# Design review: a minibinder against a Rhodobacterales PglD N-terminal domain-containing protein

The binder covers a helix and its neighboring loops on a PglD N-terminal domain-containing protein from Rhodobacterales. The helix presents small, mostly nonpolar residues flanked by arginines, and one nearby loop is rich in aspartate. All structures and outcomes here are model predictions, so experiments might show different effects on binding.

Target sequence: MSPLPRIVCLGYSGNALEMFDHLSRVFRVAAFLDDNPDLAGHSFRDVPVLPMGALDQFDDAQVVVTFGSQRSIGVRAAAVARLGIARDRFATILHPAAHVSSQARIGTGTMIFPGAVVTHNARIGDHCMILPNSVVHHDVELDDHVLVGSNVTIAGHCRIGSGCYLGSASSFMNGVTVGPGSVIGMAANVILDVPAGSVMIGNPARPLSGA

Starting binder, 74 residues: SSKFDFQLWLVLSYEDKLSDEQIALATIAAQLEDSGDDSDDEEEINELIDEFFDSLAKENPKAKEIIDEYKKKN

Folding the sequences together gives this model.
């Protein structure tokens, strides 16, 4: 029996639990770290939920950022940066049921979920999540901390700025640029460039404020 | 700043209990902090953080206790 390397999940989240069976096949999951006071004393399959300060107990473990949602995406990059974790400690998690082209470039700490397809020359930054059955077409660029929902289609040559949230079932026309910090609503169909910090909804996608 | 770090901690700790307004305040503060520039930004960041503290404390008694304790020490 070969010892598996240790990993710590930053965040006790639904995304962490959805990936857990795969994580536990390739790592020893040592802890979930989460400061939510409602989680004190919790465990999942004998893996404890500990406060974020417990990170110091796991200096020899790899780390993956599993917290992050539409609600917290705007602060996620700052929160991770202020933990001071060396870049080489982060693990990139590619589910075996995902298809990732050998020509794609995937940043550290990124999680790619089952059924996702990442094709030729796609570039995905650090700490992204690509949720199930999403397609990242050729020559797409995702910057850091992009959270892609399920069943999202990002057509070729799109550029998605850092800290964007792409709601489930949204779609993006070829060559669209989405400015950083944008939120794209569920099922929105983006056909034009999106300014930074936008909230877009509908088909075709429009700014939520309408202003 | 230690005040900004405390706000981040609250967002992560209370994520599912925050209102959309509270999230927006924290998001704007994070965007201004990332731009990283001058004293005008620092004052605006602090105002956003204070509004966040007030809003959260009004709605969540446990968060209020933690915010009050932070303010005593700082």

At the start, the binder's first helix lays Phe4, Leu8 and Val11 along the target helix and sets Trp9 and Ser13 against target Asp35. From the binder's second helix, Asp20 and Glu33 form salt bridges with target Arg71 and Arg82, respectively.

## Round 1: isoleucine in place of Leu8

Between the starting design and a variant with isoleucine in place of Leu8, neither is predicted to be the better binder. This first-helix position keeps its contact with target Val75 and trades Ala78 for Ala79. One nonpolar contact apparently makes up for the other, and the starting sequence remains the working design.

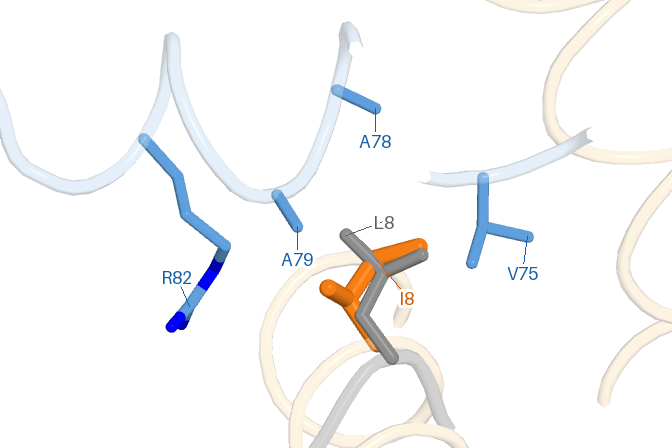
Binder Leu8 (gray) and its isoleucine replacement (orange), with target Val75, Ala78, Ala79 and Arg82 (blue). These views use one predicted model apiece and draw its polar contacts as dashes; the text follows the consensus of the predictions, so the two can differ.

## Round 2: tryptophan in place of Ala30

With tryptophan in place of Ala30, modelled binding seems weaker than the working design's. Alanine, in the second helix, rests against target Val75, whereas tryptophan cannot be placed reliably. The indole ring is probably too bulky for so close an approach, and Ala30 stays.

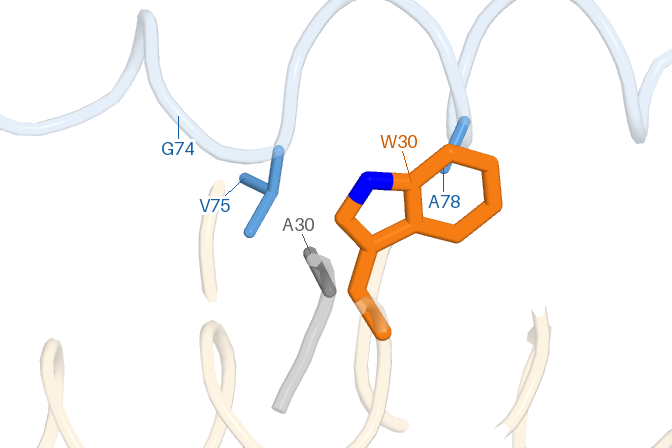
Tryptophan in place of binder Ala30, with target Gly74, Val75 and Ala78.

## Round 3: aspartate in place of Ser1

Aspartate in place of Ser1 leaves predicted affinity about level. The binder's terminal serine only grazes target Arg82, and aspartate takes no well-defined position, so there is no sign of a useful new charge pair. Ser1 is kept.

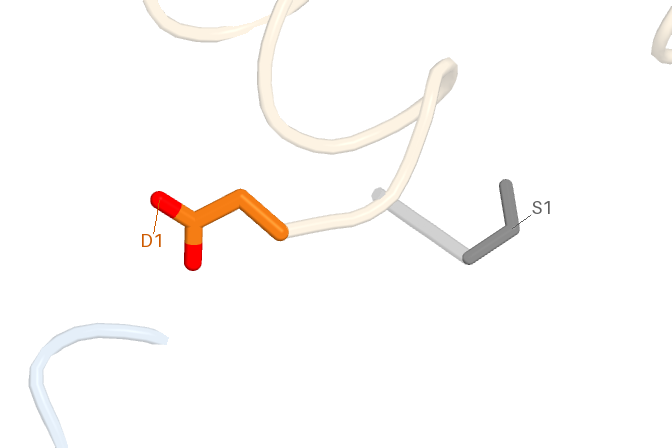
Aspartate in place of binder Ser1, overlaid on the earlier design's pose, with no target residue near enough to draw.

## Round 4: leucine in place of Phe4

Of the working design and a variant with leucine in place of Phe4, the variant is by far the better predicted binder. Phenylalanine, early in the first helix, lies against target Ala78 and Arg82, while leucine touches only Arg82.

The larger change is at binder Trp9, which gives up its hydrogen bond and packing with target Asp35 and settles against target Leu10, Met52 and Phe67. Binder Lys17 also loses its salt bridge to target Asp38. The smaller residue at position 4 may let the helix seat differently, burying the indole in a hydrophobic pocket that more than repays the lost polar contacts. Leu4 is carried forward.

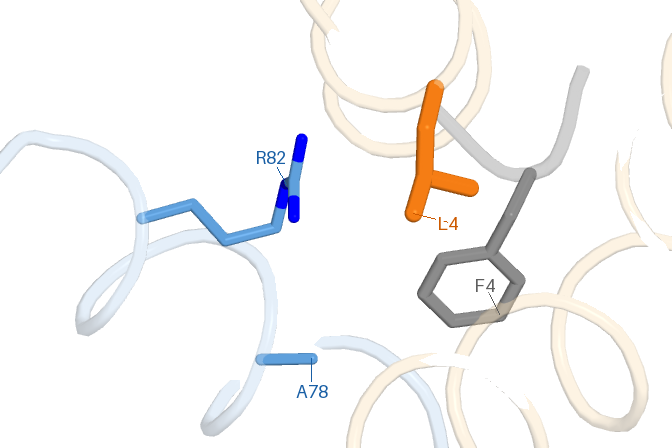
Leucine in place of binder Phe4, with target Ala78 and Arg82.

## Round 5: aspartate in place of Glu33, serine in place of Ala63

With aspartate in place of Glu33 and serine in place of Ala63, computed binding appears about as strong as before. The shorter acid still pairs with target Arg82, while position 63, in the fourth helix, loses a marginal contact with target Pro37. Binder Val11 gains contact with target Ser72, and binder Ser13 loses a hydrogen bond to target Asp34. These changes may offset each other, and neither substitution is kept.

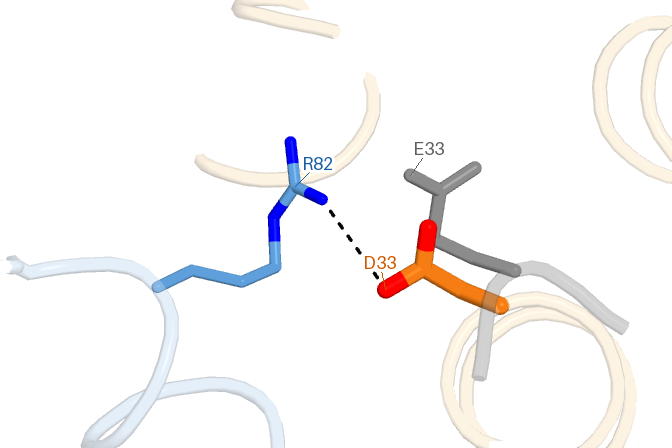
Aspartate in place of binder Glu33, with target Arg82.

## Round 6: serine in place of Glu15, methionine in place of Leu18

Serine in place of Glu15 and methionine in place of Leu18 together bring a gain in predicted affinity. Both lie in the loop after the first helix, and both preserve backbone hydrogen bonds to target Arg71. The glutamate's hydrogen bonds to target Ser69 and Ser72 disappear, as does binder Ser13's packing against target Asp34, but binder Val11 and Leu12 now meet Ser72.

Removing the long glutamate may let the helix approach that serine, though neither substitution is tested alone. Both enter the working design.

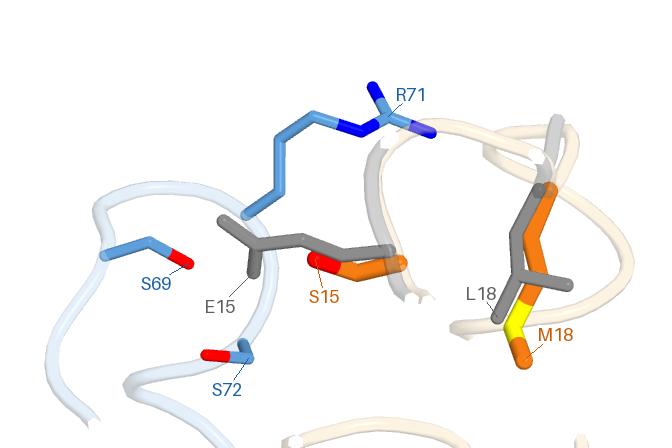
Serine and methionine in place of binder Glu15 and Leu18, with target Ser69, Arg71 and Ser72.

## Round 7: arginine in place of Trp9

Set against a variant with arginine in place of Trp9, the working design is the better predicted binder. Tryptophan by now nestles among target Leu10, Met52, Phe67, Ala79, Val80 and Leu83. Arginine retains only Met52 and adds a salt bridge to target Asp35. Binder Leu12 also shifts from target Ser72 and Val75 to Ala79, and binder Ser15 gains packing against target Arg71. A surface charge pair seems a poor exchange for a filled hydrophobic pocket, so Trp9 stays.

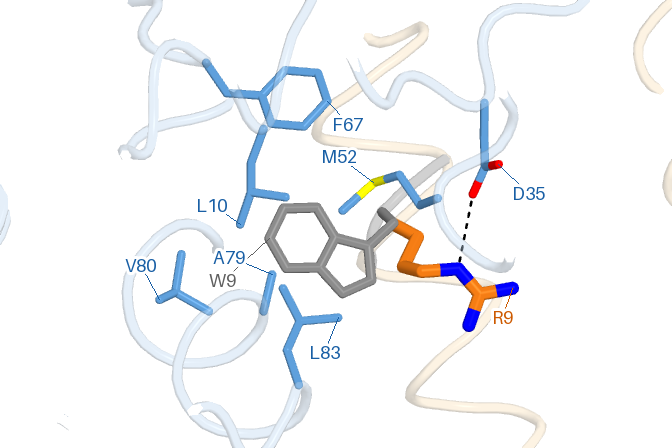
Arginine in place of binder Trp9, with target Leu10, Asp35, Met52, Phe67, Ala79, Val80 and Leu83.

## Round 8: isoleucine in place of Ser13

With isoleucine in place of Ser13, modelled binding looks far weaker. This first-helix serine hydrogen-bonds to target Asp34 and the backbone of Asp35, and fits against Asp35, Asn36 and Phe67. Isoleucine has no dependable placement, plausibly because it adds bulk and lacks the hydroxyl that suits this polar loop. Ser13 is retained.

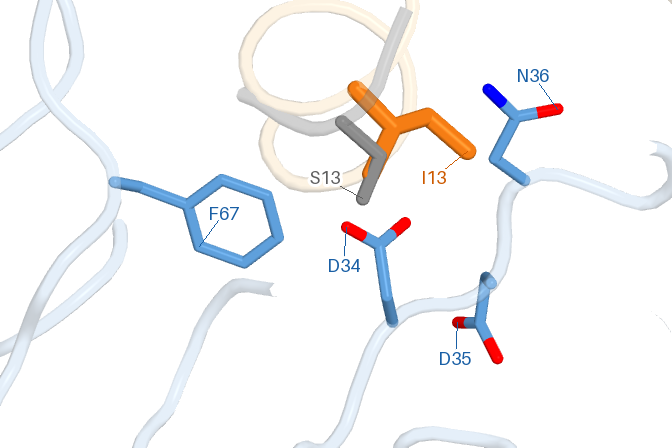
Isoleucine in place of binder Ser13, with target Asp34, Asp35, Asn36 and Phe67.

## Round 9: isoleucine in place of Leu8

Isoleucine in place of Leu8 causes a large loss of predicted affinity. Leucine now spans target Val75, Ala78 and Ala79, while the isoleucine's position is uncertain. The same substitution is neutral in the starting design, which suggests that the interface has since become less tolerant of a side chain that branches close to the backbone. Leu8 stays.

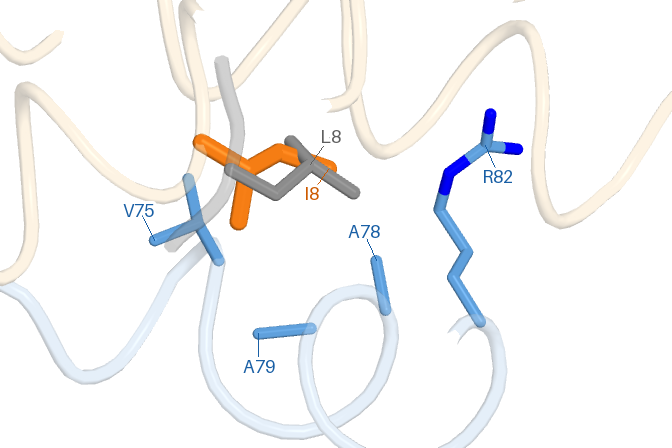
Isoleucine in place of binder Leu8, with target Val75, Ala78, Ala79 and Arg82.

## Round 10: tyrosine in place of Asp5

Between the working design and a variant with tyrosine in place of Asp5, the working design is expected to bind far better. The first-helix aspartate lies against target Arg82 and forms a salt bridge with it. Tyrosine finds no settled arrangement, and either the lost charge or the large ring could be responsible. Asp5 is kept.

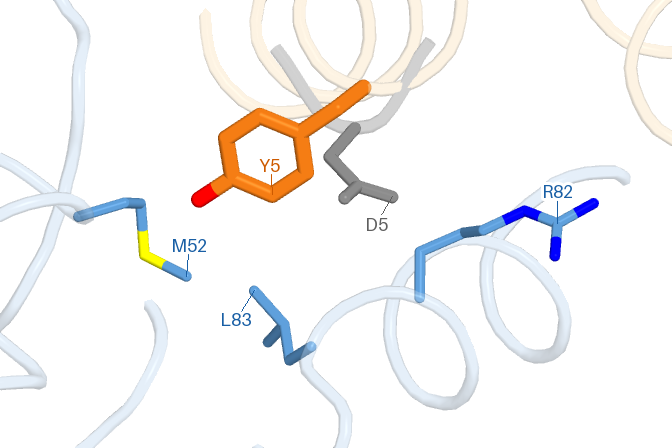
Tyrosine in place of binder Asp5, with target Met52, Arg82 and Leu83.

## Round 11: asparagine in place of Ser15, tyrosine in place of Ser19

With asparagine in place of Ser15 and tyrosine in place of Ser19, computed binding seems much weaker. Ser15 makes a backbone hydrogen bond to target Arg71, which Ser19 merely brushes, and neither replacement can be located with confidence. Larger side chains may disturb this binder loop, but their effects cannot be separated. Both serines remain.

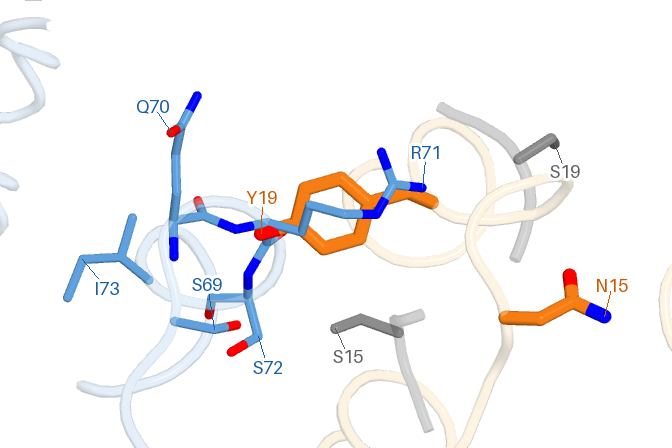
Asparagine and tyrosine in place of binder Ser15 and Ser19, overlaid on the earlier design's pose, with target Ser69 through Ile73.

## Round 12: serine in place of Asp38

Serine in place of the binder's Asp38 produces a steep drop in predicted affinity. This loop position has no stable contact with the target before or after, so the contacts do not explain the result. The aspartate stays.

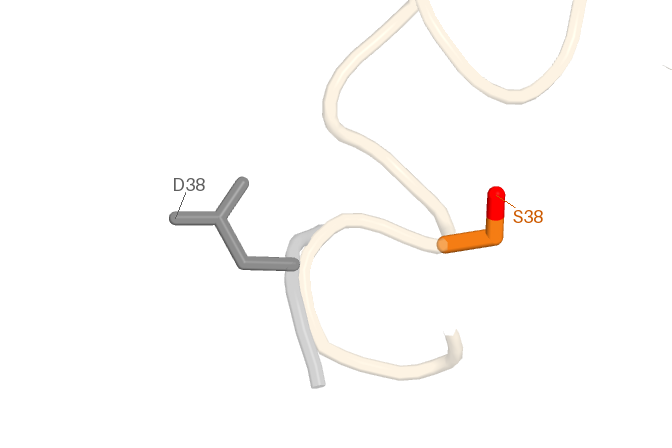
Serine in place of binder Asp38, with the old binder overlaid on the new pose and no target residue near enough to draw.

## Round 13: lysine in place of Ser1

Of the working design and a variant with lysine in place of Ser1, neither leads in predicted binding. Serine at this stage makes a backbone hydrogen bond to target Arg82, while lysine makes no lasting contact. That terminal bond probably contributes little, and the working design is unchanged.

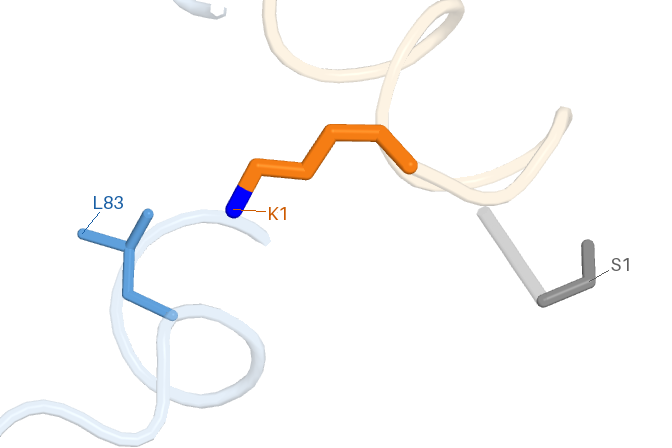
Lysine in place of binder Ser1, with the old binder overlaid on the new pose and target Leu83 shown.

## Round 14: tryptophan in place of Leu10, arginine in place of Tyr14

With tryptophan in place of binder Leu10 and arginine in place of Tyr14, modelled binding appears far weaker. In the first helix, the leucine only skims target Asp35, while the tyrosine covers target Asn36 and Pro37. Neither new residue has a trustworthy position. Losing the aromatic ring against proline could matter, as could the tryptophan's bulk, and neither substitution is adopted.

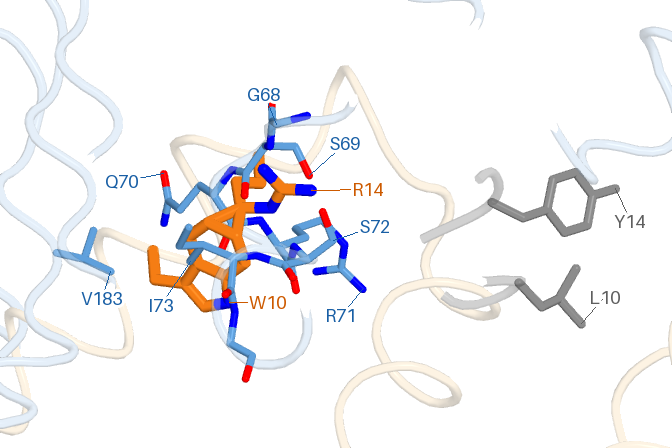
Tryptophan and arginine in place of binder Leu10 and Tyr14, overlaid on the earlier design's pose, with target Gly68 through Gly74 and Val183.

## Round 15: leucine in place of Asp34

Leucine in place of the binder's Asp34 raises predicted affinity. The second-helix aspartate has no persistent partner on the target, whereas leucine reaches target Ala77 and Ala78. Along the same binder helix, Thr27, Ala30 and Glu33 gain packing against target Gly74, Val75 and Arg82, respectively. Leucine suits the alanines' methyl groups and likely steadies this helix against the target. Leu34 joins the working design.

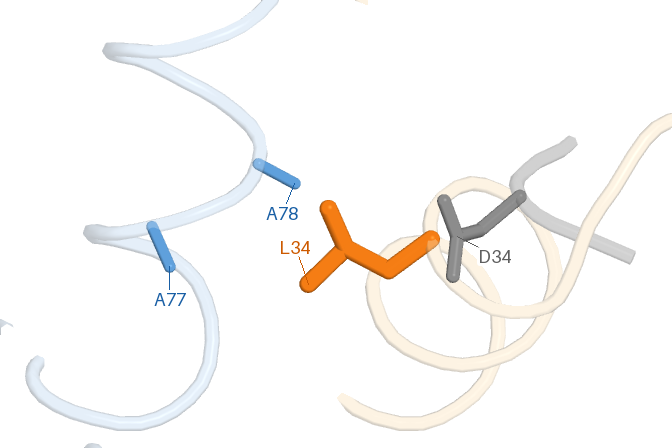
Leucine in place of binder Asp34, with target Ala77 and Ala78.

## Round 16: isoleucine in place of Ser13

Compared with a variant carrying isoleucine in place of Ser13, the working design is much the better predicted binder. Isoleucine touches target Asp35 and Asn36 but loses the serine's hydrogen bonds and its contact with target Phe67. Binder Trp9 also parts from target Leu10 and Val80, and binder Leu12 from target Ser72, although binder Ser15 gains packing against target Arg71. The bulkier residue may lever the first helix out of its seat, consistent with round 8. Ser13 stays.

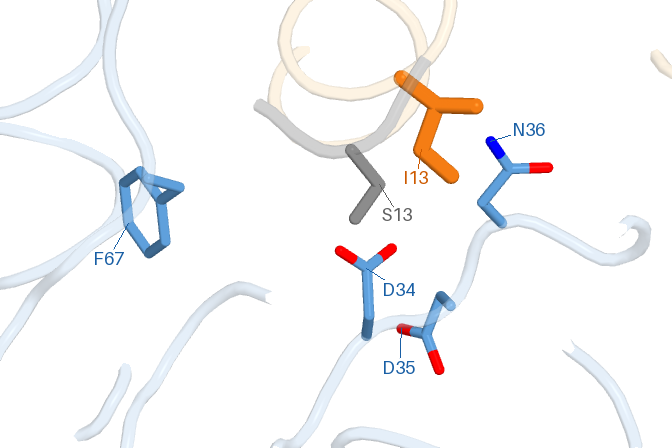
Isoleucine in place of binder Ser13, with target Asp34, Asp35, Asn36 and Phe67.

## The final design

The best design overall comes from round 15 and is predicted to bind far better than the start, with a confidently modelled interface. It carries leucine in place of Phe4, serine in place of Glu15, methionine in place of Leu18 and leucine in place of Asp34.

Final sequence: SSKLDFQLWLVLSYSDKMSDEQIALATIAAQLELSGDDSDDEEEINELIDEFFDSLAKENPKAKEIIDEYKKKN

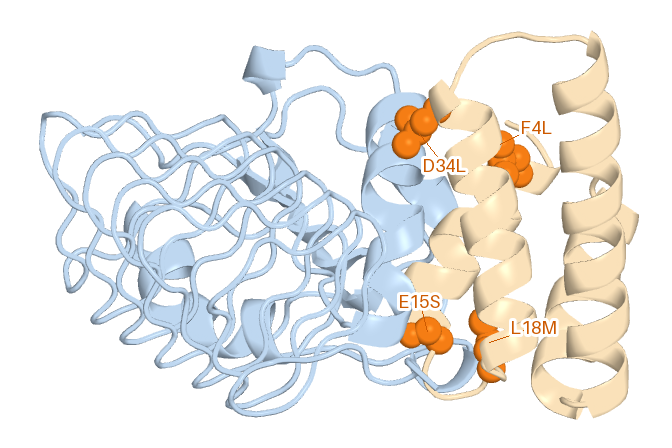
The final complex, with the target pale blue, the binder pale orange and side chains that differ from the start as orange spheres.

## What this target wants from a binder

The predictions favor a hydrophobic face on the binder's first helix. Trp9 fills the pocket around target Leu10, Met52 and Phe67, while Leu8, Val11 and Leu12 gather around target Val75. Leucine suits position 4 much better than phenylalanine. On the second helix, the preference is for a small residue at 30 and a nonpolar one at 34, facing target Ala77 and Ala78.

Around this core, the favored design keeps a small hydrogen-bonding serine at 13 for the target's acidic loop, and acids at 5 and 33 for target Arg82. It holds target Arg71 through backbone hydrogen bonds at Ser15 and Met18, favored as a pair, and through Asp20, whose contribution is untested.

The predictions argue against arginine at 9, isoleucine at 13 or, in the improved interface, at 8, and large aromatics at 5 or 30. The paired replacements at 10 and 14 and at 15 and 19 also fare poorly. The binder's first residue tolerates either charge, but its Asp38 is best kept, even without a steady partner on the target.